Interviewer: We start with a 92-residue minibinder, aimed at a DUF4428 domain-containing protein from Eubacteriales.

The starting design is: QRYEVFLSELYKQKLRLVLINHFVDPQPDGTYRIMIALTGKTNHRLRITARYEGQEYTVTFSGKKGEFGRITIIAPDPDAPIKIIIEDLDGN

The target is: MAGNCDLCGEKLGFRKFHCQDGVVCKKCYAIVSNGFSETIAKKTLAELKKTYEANAVPIDLGEDGFVVTRKIKPFLLIDEQNKKFCISGNPTVSKEYSRPEIYHYDDLMAYMLVCDPELTPEELVHLKEDKKTVKVIKKLKVRLKIRGVGIKDIVVLSSPVRSSTFAFRKSYQLAMDIMRELNAIHEA

Folding the sequences together gives this model.
């Protein structure tokens, strides 16, 4: 498809989106549709330019935008260039109206693995390795303390599973991957 | 190898052998649960002691990748100093 996006000027790809008096690429559509939560067909380019300026700068932001350099889907996006990270702890439809939570590296004050039932990290390692001992794990999450905001939780496992299952092993690995990324953020 | 640091001074401090985090949770009885999370940055065996108002809480763990330790202190005064003593048992 020949032609260029009326918002950013880049070549239009396979996916394009029409408004009343123009066409925009998928990247710009994500910005002006508030993350695919609304359509643009009945809006003018002038309205979309205003929305783009409001959304792109504050969301991409702070001053330097957000460049994804590392990720653990769907929980954590990391911008190593601008020293920012983004938490997507509630990706449900009911939460898609909220902007993604974006924080600077310096805002990360503390983080810890949290398990229900309450188990130490050492106990969790033993439970993963000793398949003869089975417990029901009701919740597994990574709790963060964010400057000026308070406690934020990345919920990796929210429904009960037995510790002998693949679901538990997968959730534990994801939680540890998140912990490793937060360690790197803290050390930067 | 041995060094000491106060828990209150650890925010963004870059320690070579271990990463230390903590949380303070109020308890129903008016005390506070201080949970200190310890992540090893090397494969060294570590002995880590938290000292709170004359009491010592010690854990030993391998710093192997992905292994970590935890110290829990039930504290009547969450603002009282906590000293962290870090010992490298492998001597590197």
């Amino acid at each position: 498809m020949a032609g260029n996006c009326d918002l950013c000027g880049e070549k239009l790809g396979f996916r394009k989106f029409h408004c009343q008096d123009g066409v925009v690429c998928k990247k710009c559509y994500a910005i002006v549709s508030n993350g695919f939560s609304e359509t643009i067909a009945k809006k003018t380019l002038a309205e979309l330019k205003k929305t783009y300026e409001a959304n792109a700068v504050p969301i991409d932001l702070g001053e330097d935008g957000f460049v994804v350099t590392r990720k653990i889907k769907p929980f954590l996006l990391i911008d190593e260039q601008n020293k920012k990270f983004c938490i997507s702890g509630n990706p449900t439809v009911s939460k898609e109206y909220s902007r993604p939570e974006i924080y600077h590296y310096d805002d990360l004050m503390a983080y810890m693995l949290v398990c229900d039932p309450e188990l130490t990290p050492e106990e969790l390692v033993h439970l993963k390795e000793d398949k003869k001992t089975v417990k029901v794990i009701k919740k597994l999450k990574v709790r963060l303390k964010i400057r000026g905001v308070g406690i934020k939780d990345i919920v990796v496992l929210s429904s009960p599973v037995r510790s002998s299952t693949f679901a538990f092993r997968k959730s534990y690995q994801l939680a540890m991957d998140i912990m490793r990324e937060l360690n790197a953020i803290h050390e930067a | 190898q041995r060094y000491e640091v106060f828990l209150s001074e650890l925010y963004k401090q870059k320690l070579r052998l271990v990463l230390i985090n903590h949380f303070v949770d109020p308890q129903p009885d008016g005390t506070y649960r201080i949970m200190i999370a310890l992540t090893g940055k090397t494969n060294h065996r570590l002995r880590i002691t938290a000292r709170y108002e004359g009491q010592e809480y010690t854990v030993t763990f391998s710093g192997k990748k992905g292994e970590f330790g935890r110290i829990t202190i039930i504290a009547p005064d969450p603002d009282a100093p906590i000293k962290i003593i870090i010992e490298d048992l492998d001597g590197n």

How does the binder sit?

Designer: It has no reliable placement on the target, so we can't assign it any contacts. All the structures and binding effects here are computed rather than measured, and they may be mistaken.

Interviewer: The first step is R33E, in the binder's third strand. Would you keep that variant or drop it?

Designer: Drop it; predicted binding suffers. The charge flips from positive to negative, but the binder still has no clear position, so no contact explains the decline. The start remains our baseline.

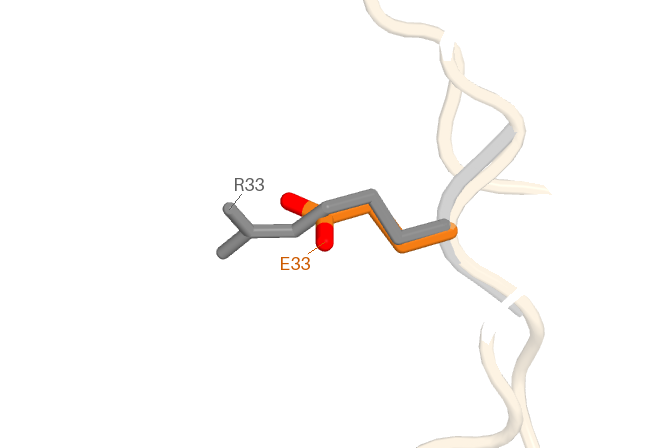
R33E, with no target residue near enough to draw; close-ups show the old side chain in gray, the new one in orange and target residues in blue. Here and below, any dashes link polar atoms that lie close in one sampled model; a bond that most other predictions lack is treated as absent in the text.

Interviewer: In which direction does R33Y, at the same position, push binding?

Designer: Downward, in the prediction, and the placement stays uncertain. Both an acid and an aromatic ring fare worse than arginine, which may mean its positive charge is useful. R33 stays.

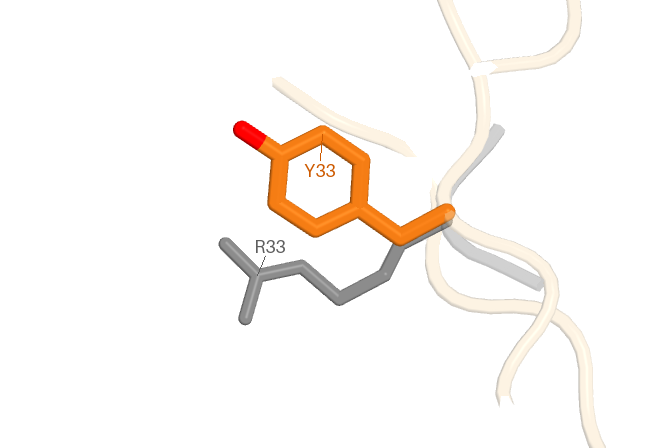
R33Y, with no target residue within drawing range.

Interviewer: Is K41H, in a binder loop, bad news for binding?

Designer: Yes, binding is expected to suffer, so K41 stays. Histidine is shorter than lysine and mostly uncharged, but without a dependable pose I can't say whether either difference matters.

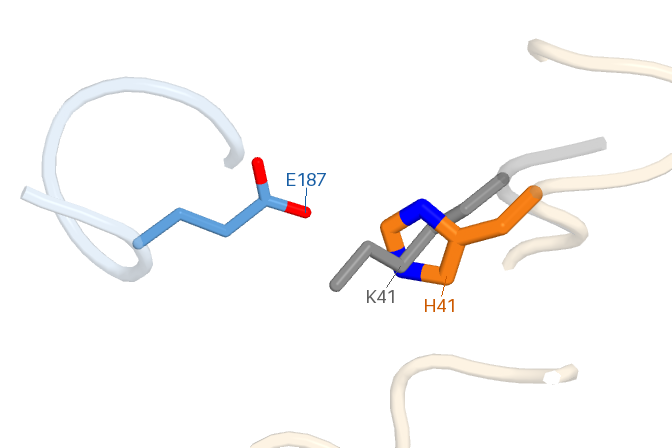
K41H beside target E187.

Interviewer: Next come N21Y and F23V in the second strand, with I36L in the third. Keep or drop?

Designer: Drop them; modelled binding is weaker. One position gains a ring, another loses one, and the third changes its branching. The binder still doesn't settle anywhere, which leaves the cause open.

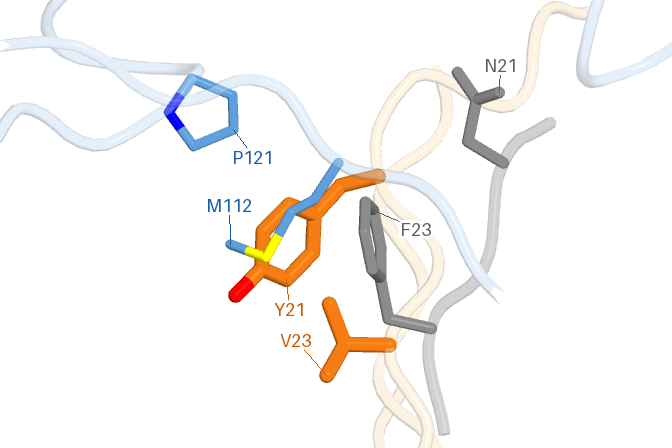
F23V and N21Y with target M112 and P121.

Interviewer: Which way does F68L, in the sixth strand, move binding?

Designer: Sharply upward, by prediction. The binder now takes a definite pose, with L68 against target L113, P121, M176 and M179. Leucine probably fits this hydrophobic patch better than the larger, rigid phenylalanine ring. Elsewhere, binder R33 forms a salt bridge with target E118, and binder K41 with target E187, which may explain the earlier losses at those positions. This becomes the baseline.

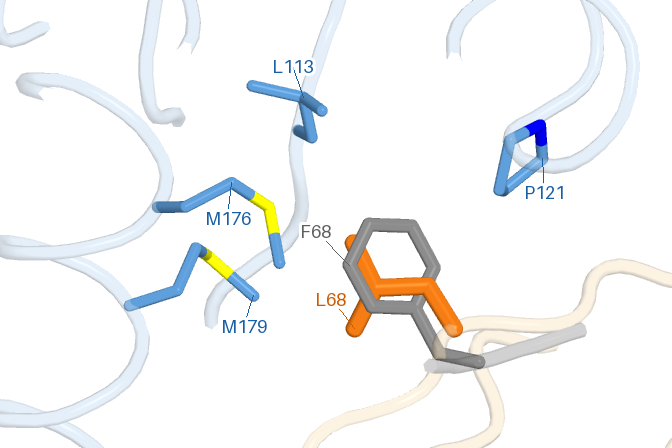
F68L among target L113, P121, M176 and M179.

Interviewer: Does the combination of L19I, H22D and K41R spell trouble?

Designer: In the second strand, L19 rests on target Y111 and H186, and H22 makes a backbone hydrogen bond to target K145. K41 has its salt bridge. And yes, predicted binding falls steeply, so the baseline stands. The pose becomes unreliable. Even mild swaps like L19I and K41R change shape and could disturb the fit, but I can't separate them from the new acid at position 22.

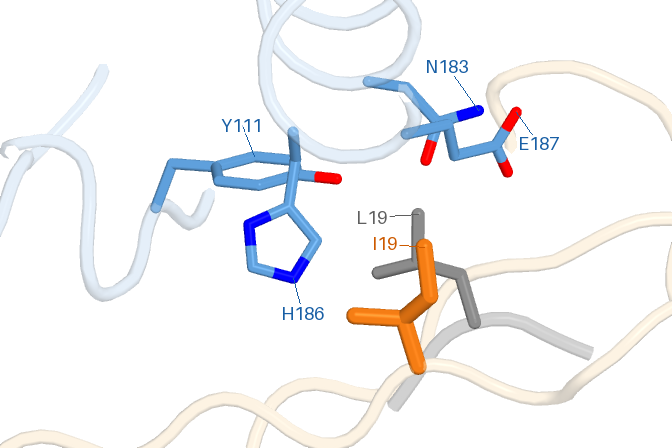
L19I with target Y111, N183, H186 and E187.

Interviewer: Would you keep N21D with D79S?

Designer: N21 lies against target A110 and Y111, while D79, in a loop, only grazes target T39 and K42. I'd drop the pair; computed binding is far worse, and no clear pose remains. Aspartate is about the size of asparagine, so the cost may come from burying a charge against the target's strand, though D79S could contribute.

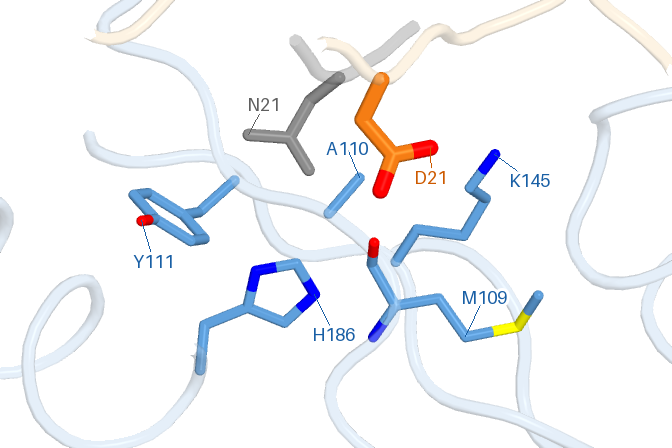
N21D with target M109, A110, Y111, K145 and H186.

Interviewer: Where do Y11R and P26K take binding?

Designer: Y11, in the first helix, leans on target M109 and hydrogen-bonds to target R147. P26, in the second strand, has no lasting contact. Predicted binding goes a long way down, so neither mutation is kept. The binder adopts a different pose, where R11 makes a backbone hydrogen bond to target T120 and K26 finds no regular partner. Losing the tyrosine's contacts could be responsible, as could freeing the backbone that proline constrains.

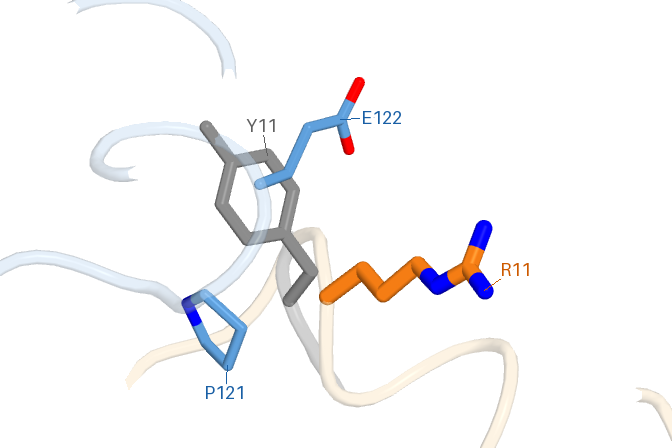
Y11R with target P121 and E122.

Interviewer: Are N21M, P26M and D79Y together bad news?

Designer: Of the old residues, only N21 is well engaged, on target A110 and Y111. Yes, modelled binding suffers badly, and we leave these behind. There is no trustworthy placement. Tyrosine, aspartate and methionine at position 21 all appear in losing variants, which suggests a small neutral amide suits it, but each comes with other mutations.

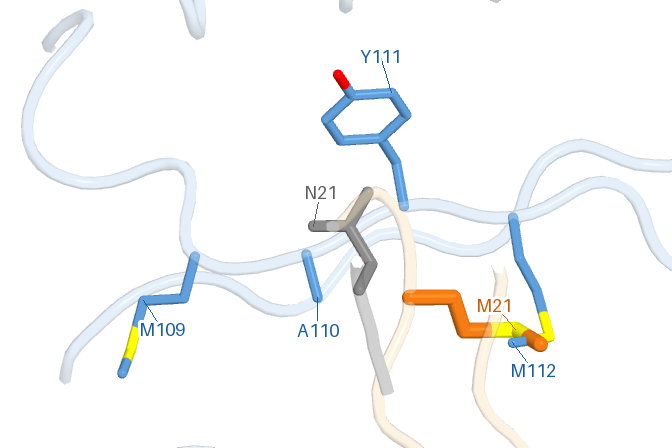
N21M alongside target M109, A110, Y111 and M112.

Interviewer: Take L19F, R33A and A37I. Do they stay or go?

Designer: L19 touches target Y111 and H186, R33 pairs with target E118, and A37, in the third strand, sits on target M112. The mutations go; binding is predicted to be much weaker, and the pose is lost. Alanine can't form the salt bridge, and the two larger side chains may crowd the interface. Any of these could account for it.

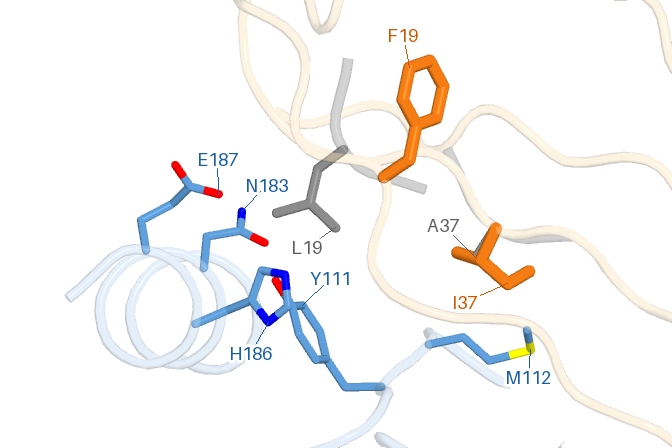
L19F and A37I with target Y111, M112, N183, H186 and E187.

Interviewer: In which direction do F23D and L68F push binding?

Designer: F23 covers a broad patch of the target's strands: A110, Y111, M112, R143, L144, K145 and I151. L68 occupies the patch around target M176 and M179. The prediction is steeply downward, with no settled pose, so the baseline holds. This undoes the helpful leucine mutation and also puts a short acid where a ring had nonpolar packing. Both probably hurt.

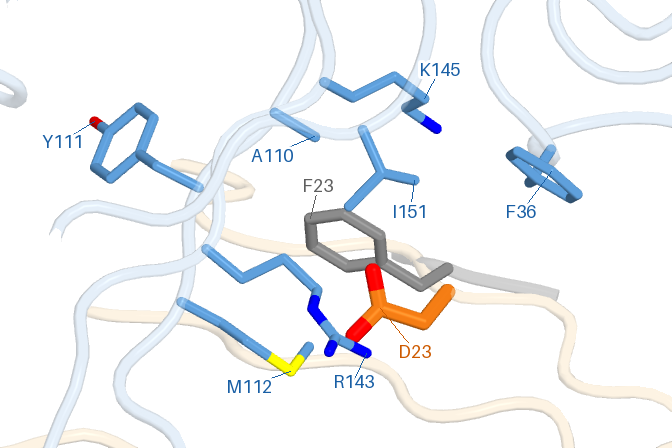
F23D with target residues including A110, Y111, M112, R143, K145 and I151.

Interviewer: Do Y32T and A37N, both in the third strand, hurt binding?

Designer: Beforehand, Y32 contacts target T39, and A37 contacts target M112. No, it's good news: predicted binding rises greatly, giving a new baseline. T32 has no persistent contact, while N37 still meets M112. Binder N21 gains a hydrogen bond to the backbone of target Y111, and binder Y11 loses its packing on target M109. The binder may be reseating more favorably along the target's strand, but neither mutation can take the credit alone.

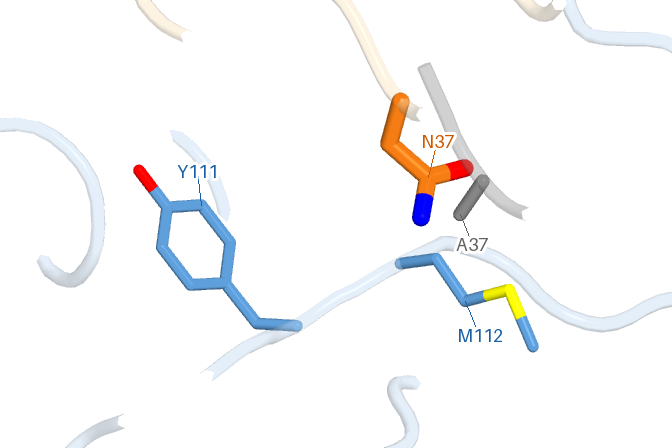
A37N beside target Y111 and M112.

Interviewer: Would you hold on to L19A, F23V and N37Y?

Designer: In this baseline, L19 lies on the target helix at N183, H186 and E187, F23 covers its broad patch, and N37 touches target M112. I'd drop them; expected binding is far poorer, and the placement turns uncertain. Shrinking two hydrophobic side chains likely removes packing, while tyrosine may be too big for position 37.

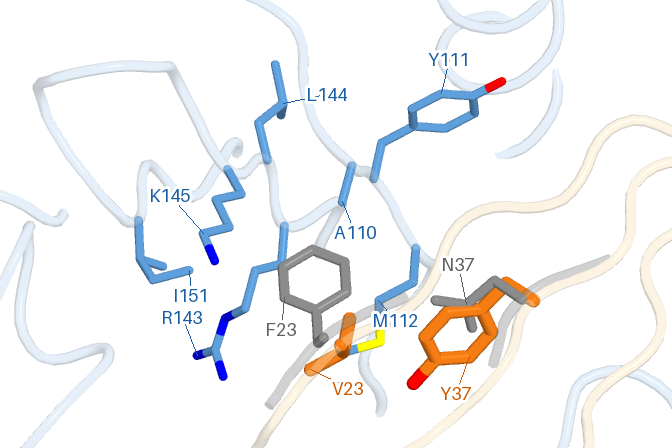
F23V and N37Y with target A110, Y111, M112, R143, L144, K145 and I151.

Interviewer: Which way does binding go with K14R, F23Y and R70K?

Designer: K14, in a loop, just brushes target E187 and A188, and F23 sits on the target's strands. R70, in the sixth strand, hydrogen-bonds to the backbone of target L113 and rests against target P121. Computed binding goes far down, so none is carried forward. No convincing pose survives. Tyrosine's hydroxyl may lack room or a partner, and lysine may not reproduce arginine's hydrogen bond, but the effects are entangled.

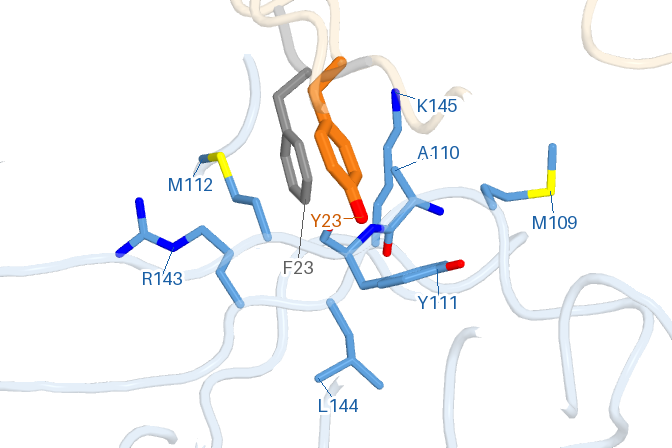
F23Y with target M109, A110, Y111, M112, R143, L144 and K145.

Interviewer: Frankly, is L19V with I20R bad news?

Designer: L19 touches target N183, H186 and E187, and its strand neighbor I20 hardly reaches H186. Yes, predicted binding suffers heavily, and the baseline is unchanged. V19 keeps N183 and E187 but loses H186, while R20 makes a backbone hydrogen bond to that histidine. Valine may be too short, or arginine may be awkward here. An added hydrogen bond doesn't guarantee a better design.

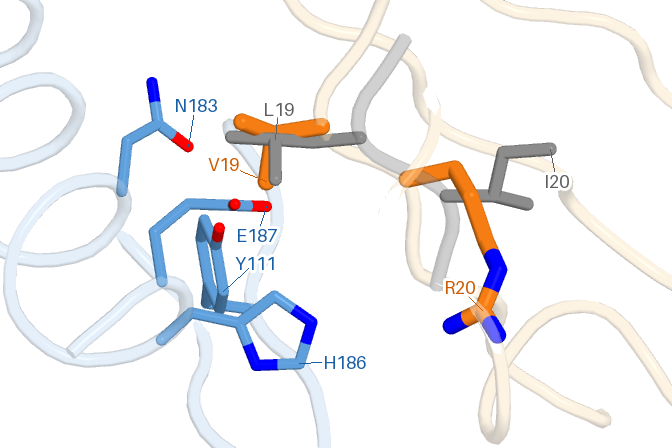
L19V and I20R with target Y111, N183, H186 and E187.

Interviewer: Consider M35L and G40N in the third strand, with Y57K in the fifth. Keep or drop?

Designer: M35 lies against target M112, and the other two have no consistent target contact. Keep them; modelled binding improves, making this the baseline. L35 still meets M112, and neither N40 nor K57 engages the target steadily. The contacts don't explain the gain. Leucine is less flexible than methionine and may pack at lower cost, or the other mutations may act through the fold.

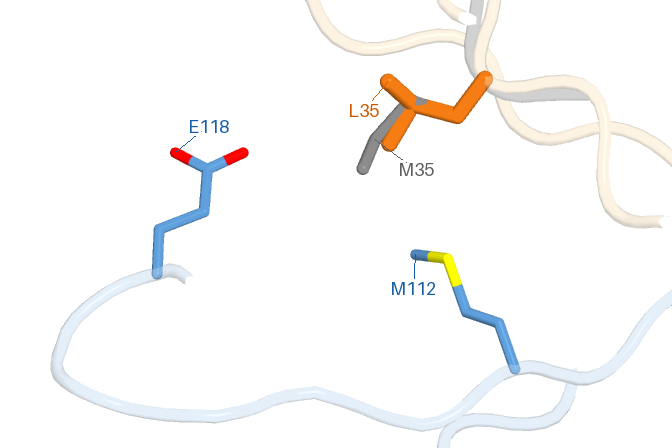
M35L with target M112 and E118.

Interviewer: So which design ranks highest?

Designer: That one, which is predicted to bind far better than the start and has a well-defined interface. It carries Y32T, M35L, A37N, G40N, Y57K and F68L.

Its sequence is: QRYEVFLSELYKQKLRLVLINHFVDPQPDGTTRILINLTNKTNHRLRITARYEGQEKTVTFSGKKGELGRITIIAPDPDAPIKIIIEDLDGN

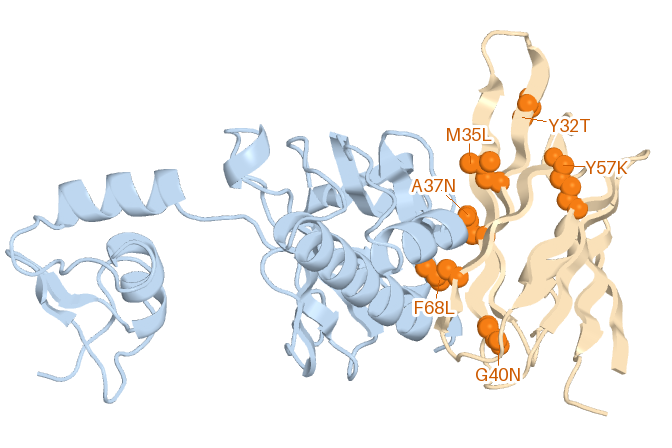
The whole final complex, with the target pale blue, the binder pale orange and the side chains that differ from the start as orange spheres.

Interviewer: What does this target want from a binder?

Designer: The predictions favor a hydrophobic center with closely fitted side chains. The clearest case is leucine rather than phenylalanine at binder position 68, against target L113, P121, M176 and M179. Binder F23 spreads its ring over the target's strands, L35 and N37 meet target M112, L19 lies on the target helix around H186, and Y11 is back on target M109.

Around that center, they favor matched polar partners. The binder's positive R33 and K41 pair with target E118 and E187. Its neutral N21 and long R70 hydrogen-bond to the target backbone at Y111 and L113 respectively, and its T39 hydrogen-bonds to target N183.

They argue against giving up the positive charge at binder position 33 or 41. With less certainty, because those mutations come in groups, they also argue against reshaping L19, charging or enlarging N21, replacing Y11, F23 or R70, and putting a bulky side chain at position 37.